# Tuning a minibinder against an ADF-H domain-containing protein

The target is an ADF-H domain-containing protein from Pichia.

Target sequence: MPEVLLTTQARKTKMSQAICSIPAETKQQLRKFRLTPIKQSSRTIKTQIYKINKNEQTLQLEESLELEDLEELVEELPDNTPCFVLMNYGYTKPDGRYVSPLVGVYWRPNTAQGQIKMMYAASVELFKKEVGCNLWLECSDEEDIPDLKREIEK

Starting minibinder: SLEAQRELLRVRLIALQFLKGSPDKTEANLDRFLARYPLTEYQKGQARSFARAFKDDPDEFERAVRRFEAAYLRRAAQQ

Computed backbone of the complex, before any changes:
Amino acid sequence: MPEVLLTTQARKTKMSQAICSIPAETKQQLRKFRLTPIKQSSRTIKTQIYKINKNEQTLQLEESLELEDLEELVEELPDNTPCFVLMNYGYTKPDGRYVSPLVGVYWRPNTAQGQIKMMYAASVELFKKEVGCNLWLECSDEEDIPDLKREIEK
Amino acid sequence: SLEAQRELLRVRLIALQFLKGSPDKTEANLDRFLARYPLTEYQKGQARSFARAFKDDPDEFERAVRRFEAAYLRRAAQQ
């Protein structure tokens, strides 16, 4: 569109090929997830997948899951689109303490389309700042997802 | 604001210069490259995100940056 005049709302839509916003509802969901109580009886990885709504140019909670291991996460990752994964990753340390660090994973498959790749890449620092996770990891290959266990459990 | 868009464009252009001009796209070389510019830590994070995401397809990144630049220039011309 050679003569697109960007109004404030249209500019946000067009310009967030650059940066998405995080709606208040999503911020509330992130706050609740961050405050999830740690319970040793839980043996699951509490997981949330966030995706960009392209039309609204907003980050939104897409799915909440409880996983037994990271191999199960592989099955939930989109093949051709990035996403942000947030986990309360419960495990027992070698010294016997049970912990549940808040882990963020930026899934960015190499097959993602350029516009979507741009939107996610532009949003990483915003999402990281809003989430405030203990560990931030990035991955582009499904075969490497189970290996994140080593980085998380160091 | 138009000033904010200019800064966003500047960060993208710096990342593009690295992706198109550096034969060695290691994290160490990226960090050294970014240190040459007056960027905030937040802006450096943005540049790293772009460089990592488009490491293997710098032409795709260039097209996206040029679309962003064109939109910025149209807005600037209307001021």

Every structure and binding effect described here is a computer prediction, not a measurement.

## Helix 4 and its neighbors around the target's M118

What does A64V, in the binder's helix 4, do to the starting design? It is predicted to be advantageous. Alanine touches only the target's M118, while valine also reaches G114. The pose shifts, bringing the binder's F54 against G114 and its F68 against M118, so the extra nonpolar bulk probably improves the fit. This variant becomes the reference, the best design so far, on which the next round builds.

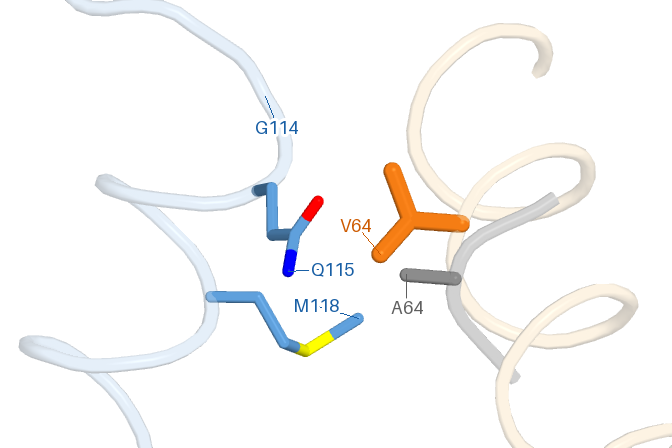
A64V beside target residues G114, Q115 and M118, with the old side chain in gray, the new one in orange and the target in blue. Each close-up shows one of several predicted models, with close polar atoms joined by dashes; the text counts only contacts that most of the models share.

Can the same position take a charge, with V64E? The mutation is predicted to be severely damaging. Where valine rests on the target's G114 and M118, the glutamate variant has no reliable bound structure. A likely cause is the cost of pulling a carboxylate out of water and onto a nonpolar patch. V64 stays.

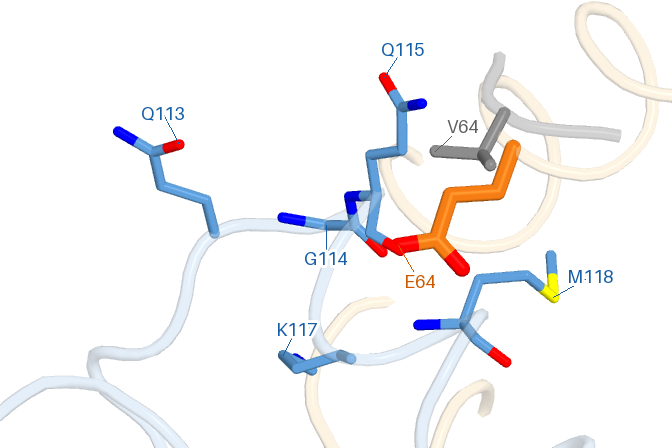
V64E laid onto the earlier pose, near target residues G114, Q115, K117 and M118.

What about L8I/R67E, which spans helices 1 and 4? This pair is predicted to be advantageous and joins the reference. Isoleucine keeps leucine's contact with the target's I19, and E67 hydrogen-bonds to the target's Q115, which arginine only grazes. The binder's R12 and Q46 pick up hydrogen bonds to the target backbone at A18 and A122, though its Y42 and F68 lose some packing. The added bonds may explain the gain, but this round cannot separate the two mutations.

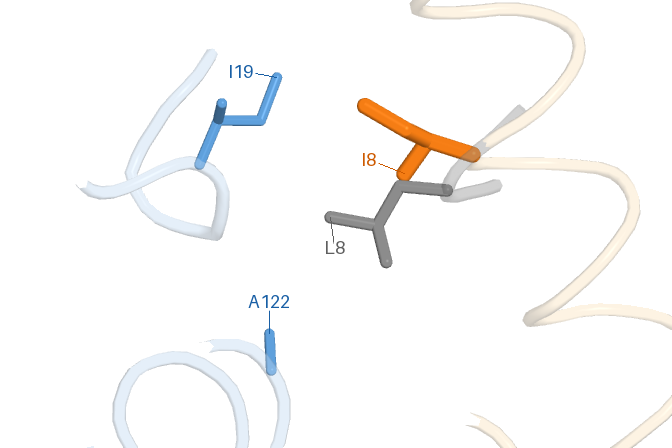
L8I with the target's I19 and A122.

Does it matter if helix 3 trades a ring for a branched chain, with F50L? Yes, it is predicted to be damaging. Leucine meets the same target residues as phenylalanine, M118, A121 and A122, but the binder's Q46 loses its bond to the A122 backbone. New contacts with the target's V124 and K129 do not compensate. The broad ring presumably covers this alanine-rich surface better, and the reference keeps it.

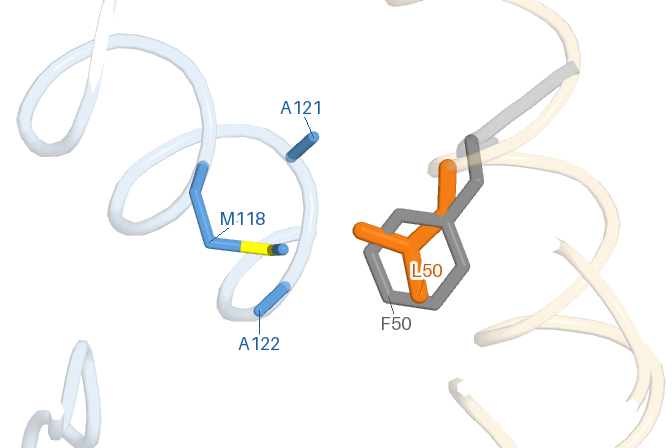
F50L against the target's M118, A121 and A122.

What happens when Q5F adds a ring near the start of helix 1? It is predicted to be tolerated, with no real change. Glutamine has no consistent partner, whereas phenylalanine lies against the target's M15. A contact at the rim of the site seems to be worth little, and the mutation is not kept.

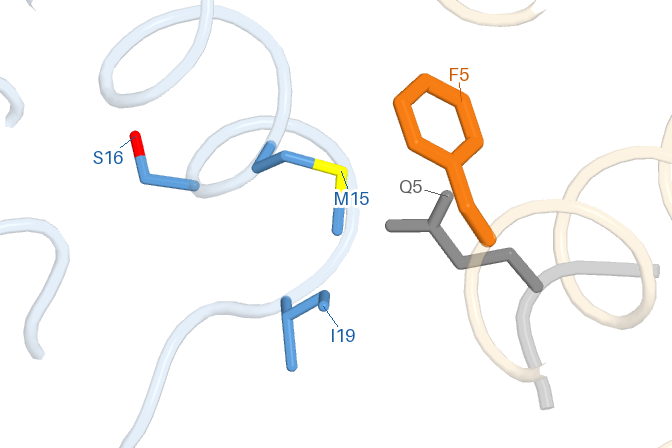
Q5F near the target's M15, S16 and I19.

## Helices 3 and 4 along the target's G114 to E125

How does F54E, in helix 3, fare? It is predicted to be highly damaging, and the reference stands. F54 covers the target's G114, K117 and M118, and with glutamate there, no convincing complex emerges. An acid might in principle pair with K117, but that apparently cannot replace a ring packed against backbone and nonpolar side-chain atoms.

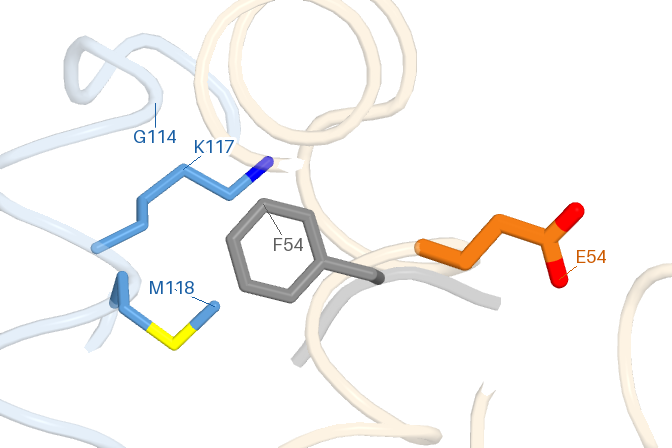
F54E placed on the earlier pose, with the target's G114, K117 and M118.

What comes of two smaller hydrophobic residues together, I8V/F50L? The combination is predicted to be damaging and is set aside. V8 still touches the target's I19, but L50 holds only A121 and A122, letting go of M118. The binder's Q46 again loses its bond to A122. The resemblance to F50L alone points to position 50, leaving the effect of valine unclear.

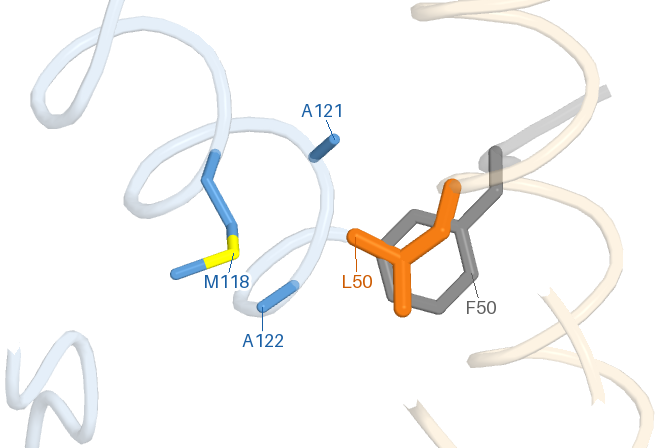
The F50L half of the pair, beside the target's M118, A121 and A122.

Is there room for S49Q/F61M, across helices 3 and 4? The prediction is that it is severely damaging. In the reference, S49 hydrogen-bonds to the backbone of the target's A121, and F61 leans on the target's M118. The variant cannot be placed with confidence and is dropped. Glutamine may be too long for a gap that serine fits, although the lost ring could also contribute.

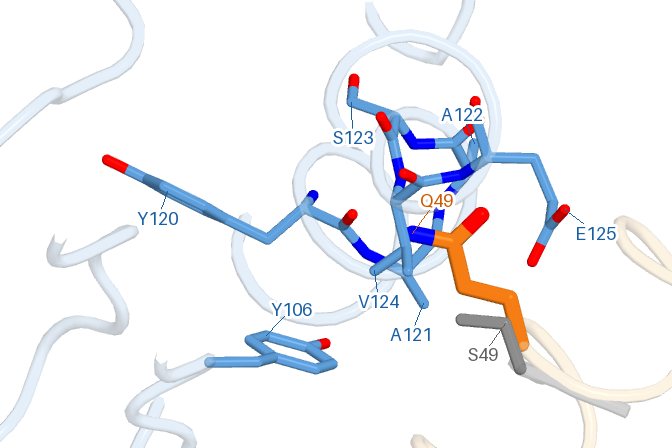
S49Q overlaid on the earlier pose, among target residues including Y106, A121, V124 and E125.

What does reversing a charge in helix 4, with E60R, do? It is predicted to be strongly damaging, so E60 remains. The glutamate forms a salt bridge with the target's K117 and sits against G114, hydrogen-bonding to its backbone. Arginine yields no dependable pose. In this reference, its bulky, positive head may have no good way to settle beside K117 at the start of the target helix.

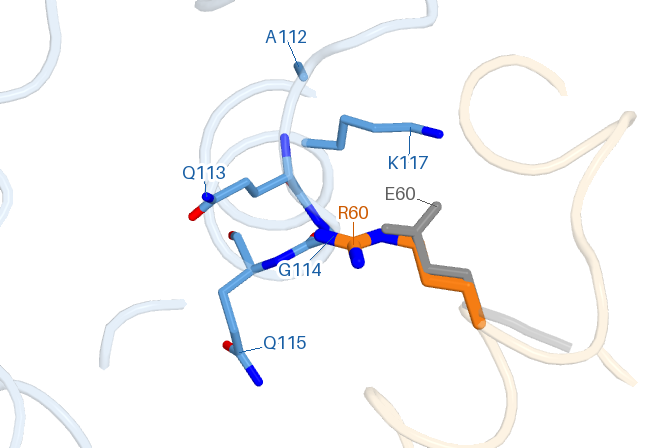
E60R set onto the earlier pose, by the target's A112, Q113, G114, Q115 and K117.

Suppose helix 3 gains a ring and helix 4 loses one, with Q46F/F61V? The result is predicted to be very damaging and is not carried forward. Q46 normally bonds to the target's A122 backbone and rests on E125, while F61 meets the target's M118. Phenylalanine's side chain cannot make that bond, and valine has less reach. With no trustworthy structure for the variant, either could be responsible.

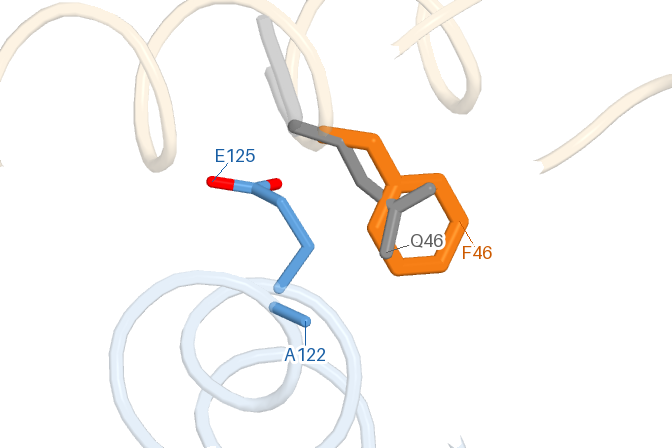
Q46F on the earlier pose, next to the target's A122 and E125.

How do two positive charges in helix 3, Q46K/S49R, work out? They are predicted to be severely damaging, and both are discarded. The target's acidic E125 is nearby, yet no clear binding mode appears. Both mutations replace side chains that bond to the target backbone, at A122 and A121 respectively. Long, charged residues plausibly crowd this close approach between helices.

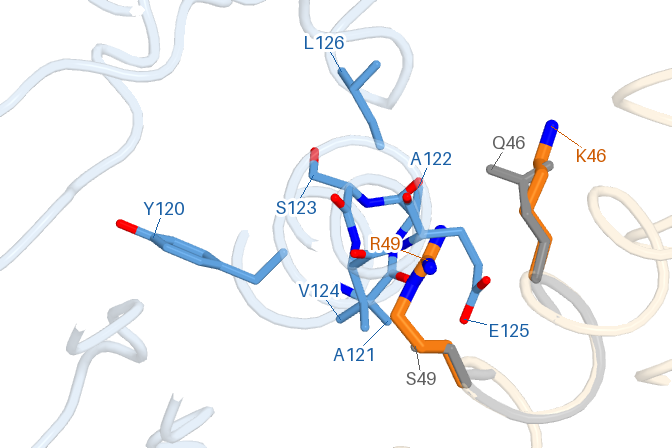
Q46K/S49R laid onto the earlier pose, along target residues Y120 to L126.

And S49Q/E60M, which lengthens one side chain and neutralizes another? This too is predicted to be heavily damaging, leaving the reference as it is. It removes the serine that bonds to the target's A121 and the carboxylate that engages its G114 and K117, and the binder finds no settled position. Every variant that enlarges S49 fares badly, which suggests a tight space, but each carries a second mutation.

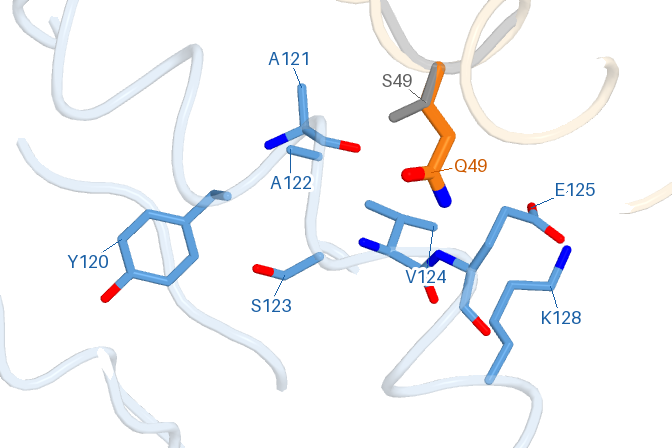
S49Q superimposed on the earlier pose, near target residues including A121, V124, E125 and K128.

## Helix 1 and the polar edges of the site

What follows from R12L in helix 1? It is predicted to be advantageous and gives a new reference. Arginine bonds to the backbone of the target's A18 and packs against M118, while leucine merely brushes M118. The pose shifts, however. The binder's E7 and I8 now touch the target's Q17, and its Y42 bonds to the Q17 backbone, while its F61 leaves M118. The benefit seems indirect, with the shorter side chain letting the binder settle against the target's Q17 to I19 loop.

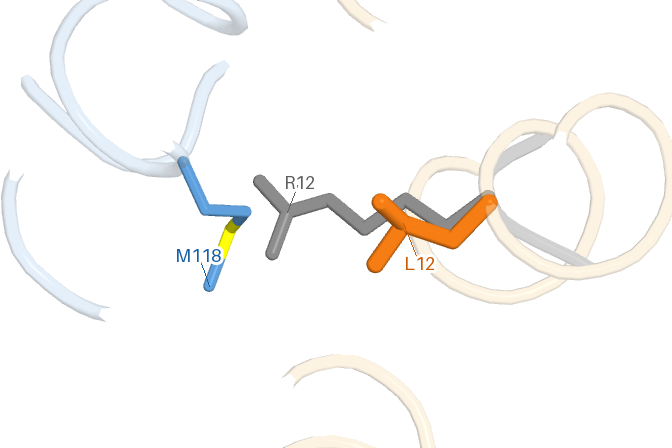
R12L and the target's M118, with the old binder laid onto the new pose.

Does removing a charge from helix 3, with R52Q, make a difference? Hardly any: it is predicted to be tolerated. The salt bridge to the target's E138 disappears, and Q52 bonds through its own backbone to the target's R108. The binder's S49 trades its bond to the target's A121 for contact with V124. The salt bridge looks dispensable, as ion pairs near solvent often are, but without a gain the reference retains R52.

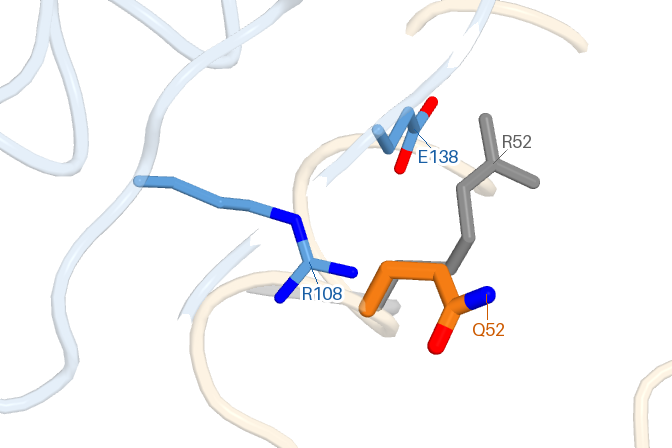
R52Q with the target's R108 and E138.

What does lysine do in helix 4, as E60K? It is predicted to be tolerated, about level with the reference. The salt bridge is gone and K60 lies near the like-charged target K117, but it still touches G114 and bonds to the target backbone at N110 and A112 instead. Those bonds may offset the loss, so a negative charge is evidently not essential. The contrast with E60R could reflect lysine's slimmer tip or the pose change after R12L. The reference keeps E60.

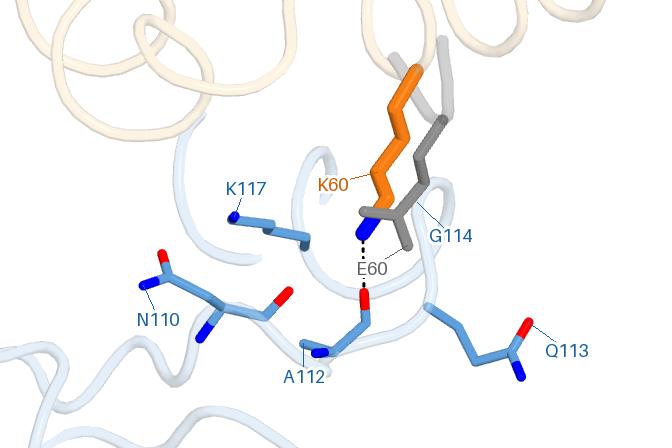
E60K among the target's N110, A112, Q113, G114 and K117.

What is the effect of K25L/F33H, in a binder loop and helix 2? The pair is predicted to be tolerated but brings no benefit, and is left out. Neither position has a lasting contact with the target before or after. Elsewhere, backbone bonds to the target's Q17 and A121 give way to packing on V124 and M118, changes that these remote mutations do not readily explain.

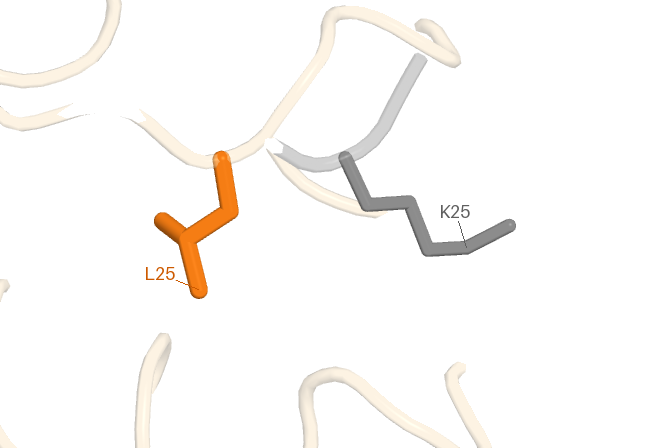
K25L, with no target residue close enough to draw.

How does helix 1 respond to E7V/I8L? These mutations are predicted to be tolerated, leaving things much as they are, and neither is adopted. V7 loses glutamate's contact with the target's Q17, and L8 touches only I19 where isoleucine spans Q17, A18 and I19. As the pose shifts, the binder's Y42 and Q46 lose their bonds to Q17. Its F68 gains contact with the target's M118, perhaps balancing the losses.

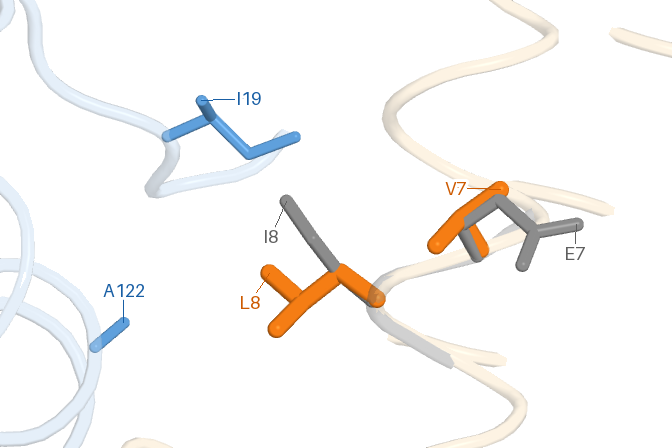
E7V/I8L near the target's I19 and A122, with the old binder laid onto the new pose.

What about I8L alone? It is also predicted to be tolerated, with no clear change, so I8 stays. Leucine again keeps only the target's I19, and the shifted pose takes the binder's E7 and Y42 off Q17. In exchange, the binder's Q5 reaches I19 and its F68 meets the target's A18 and M118. The loop appears to accept either arrangement.

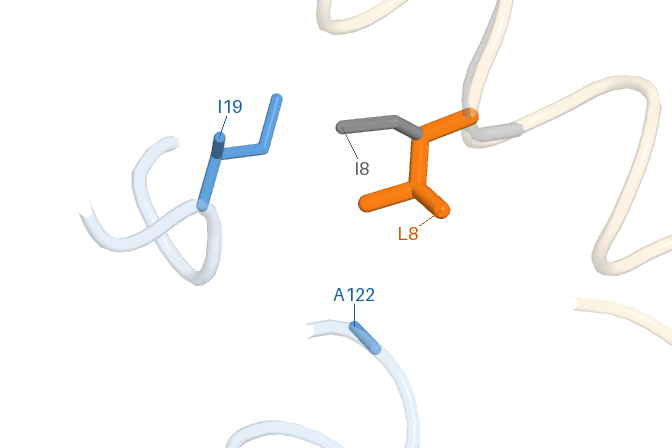
I8L by the target's I19 and A122, with the old binder overlaid on the new pose.

## The interface as a whole

The best design carries L8I/R12L/A64V/R67E and is predicted to be a far better binder than the starting one, with a confidently modelled interface.

Final sequence: SLEAQREILRVLLIALQFLKGSPDKTEANLDRFLARYPLTEYQKGQARSFARAFKDDPDEFERVVREFEAAYLRRAAQQ

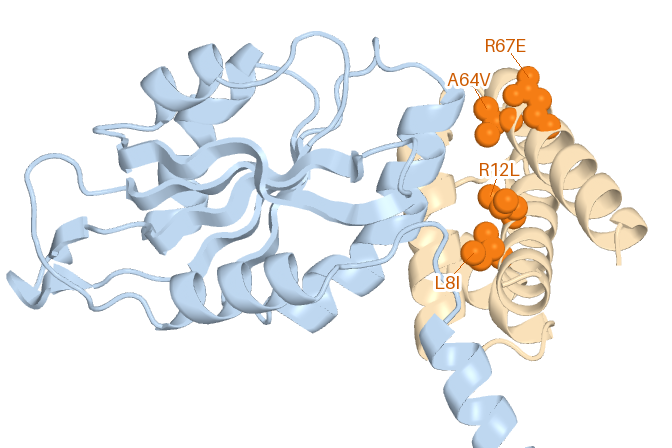
The final complex, with the target in pale blue, the binder in pale orange and the side chains that differ from the start as orange spheres.

The predictions favor nonpolar cover for the target's helical surface from G114 to A122. On the binder, that means phenylalanine at 50 and 54 and valine at 64. Leucine is a poorer choice at 50, and glutamate at 54 or 64 should be avoided.

Beside this core, they favor keeping the binder's Q46 and S49, neutral polar residues that bond to the target backbone. Bulky or positive replacements look risky, although they appear only in double mutants. At binder position 60, glutamate suits the target's G114 and K117. Lysine is tolerated with L12 present, whereas arginine is strongly damaging in the earlier design with R12.

For the target's Q17 to I19 loop, the predictions prefer leucine over arginine at binder position 12 and accept isoleucine or leucine at 8. Binder positions 5, 7 and 52 look forgiving, so an extra contact or salt bridge at the rim is expected to matter less than a close fit around the target's M118.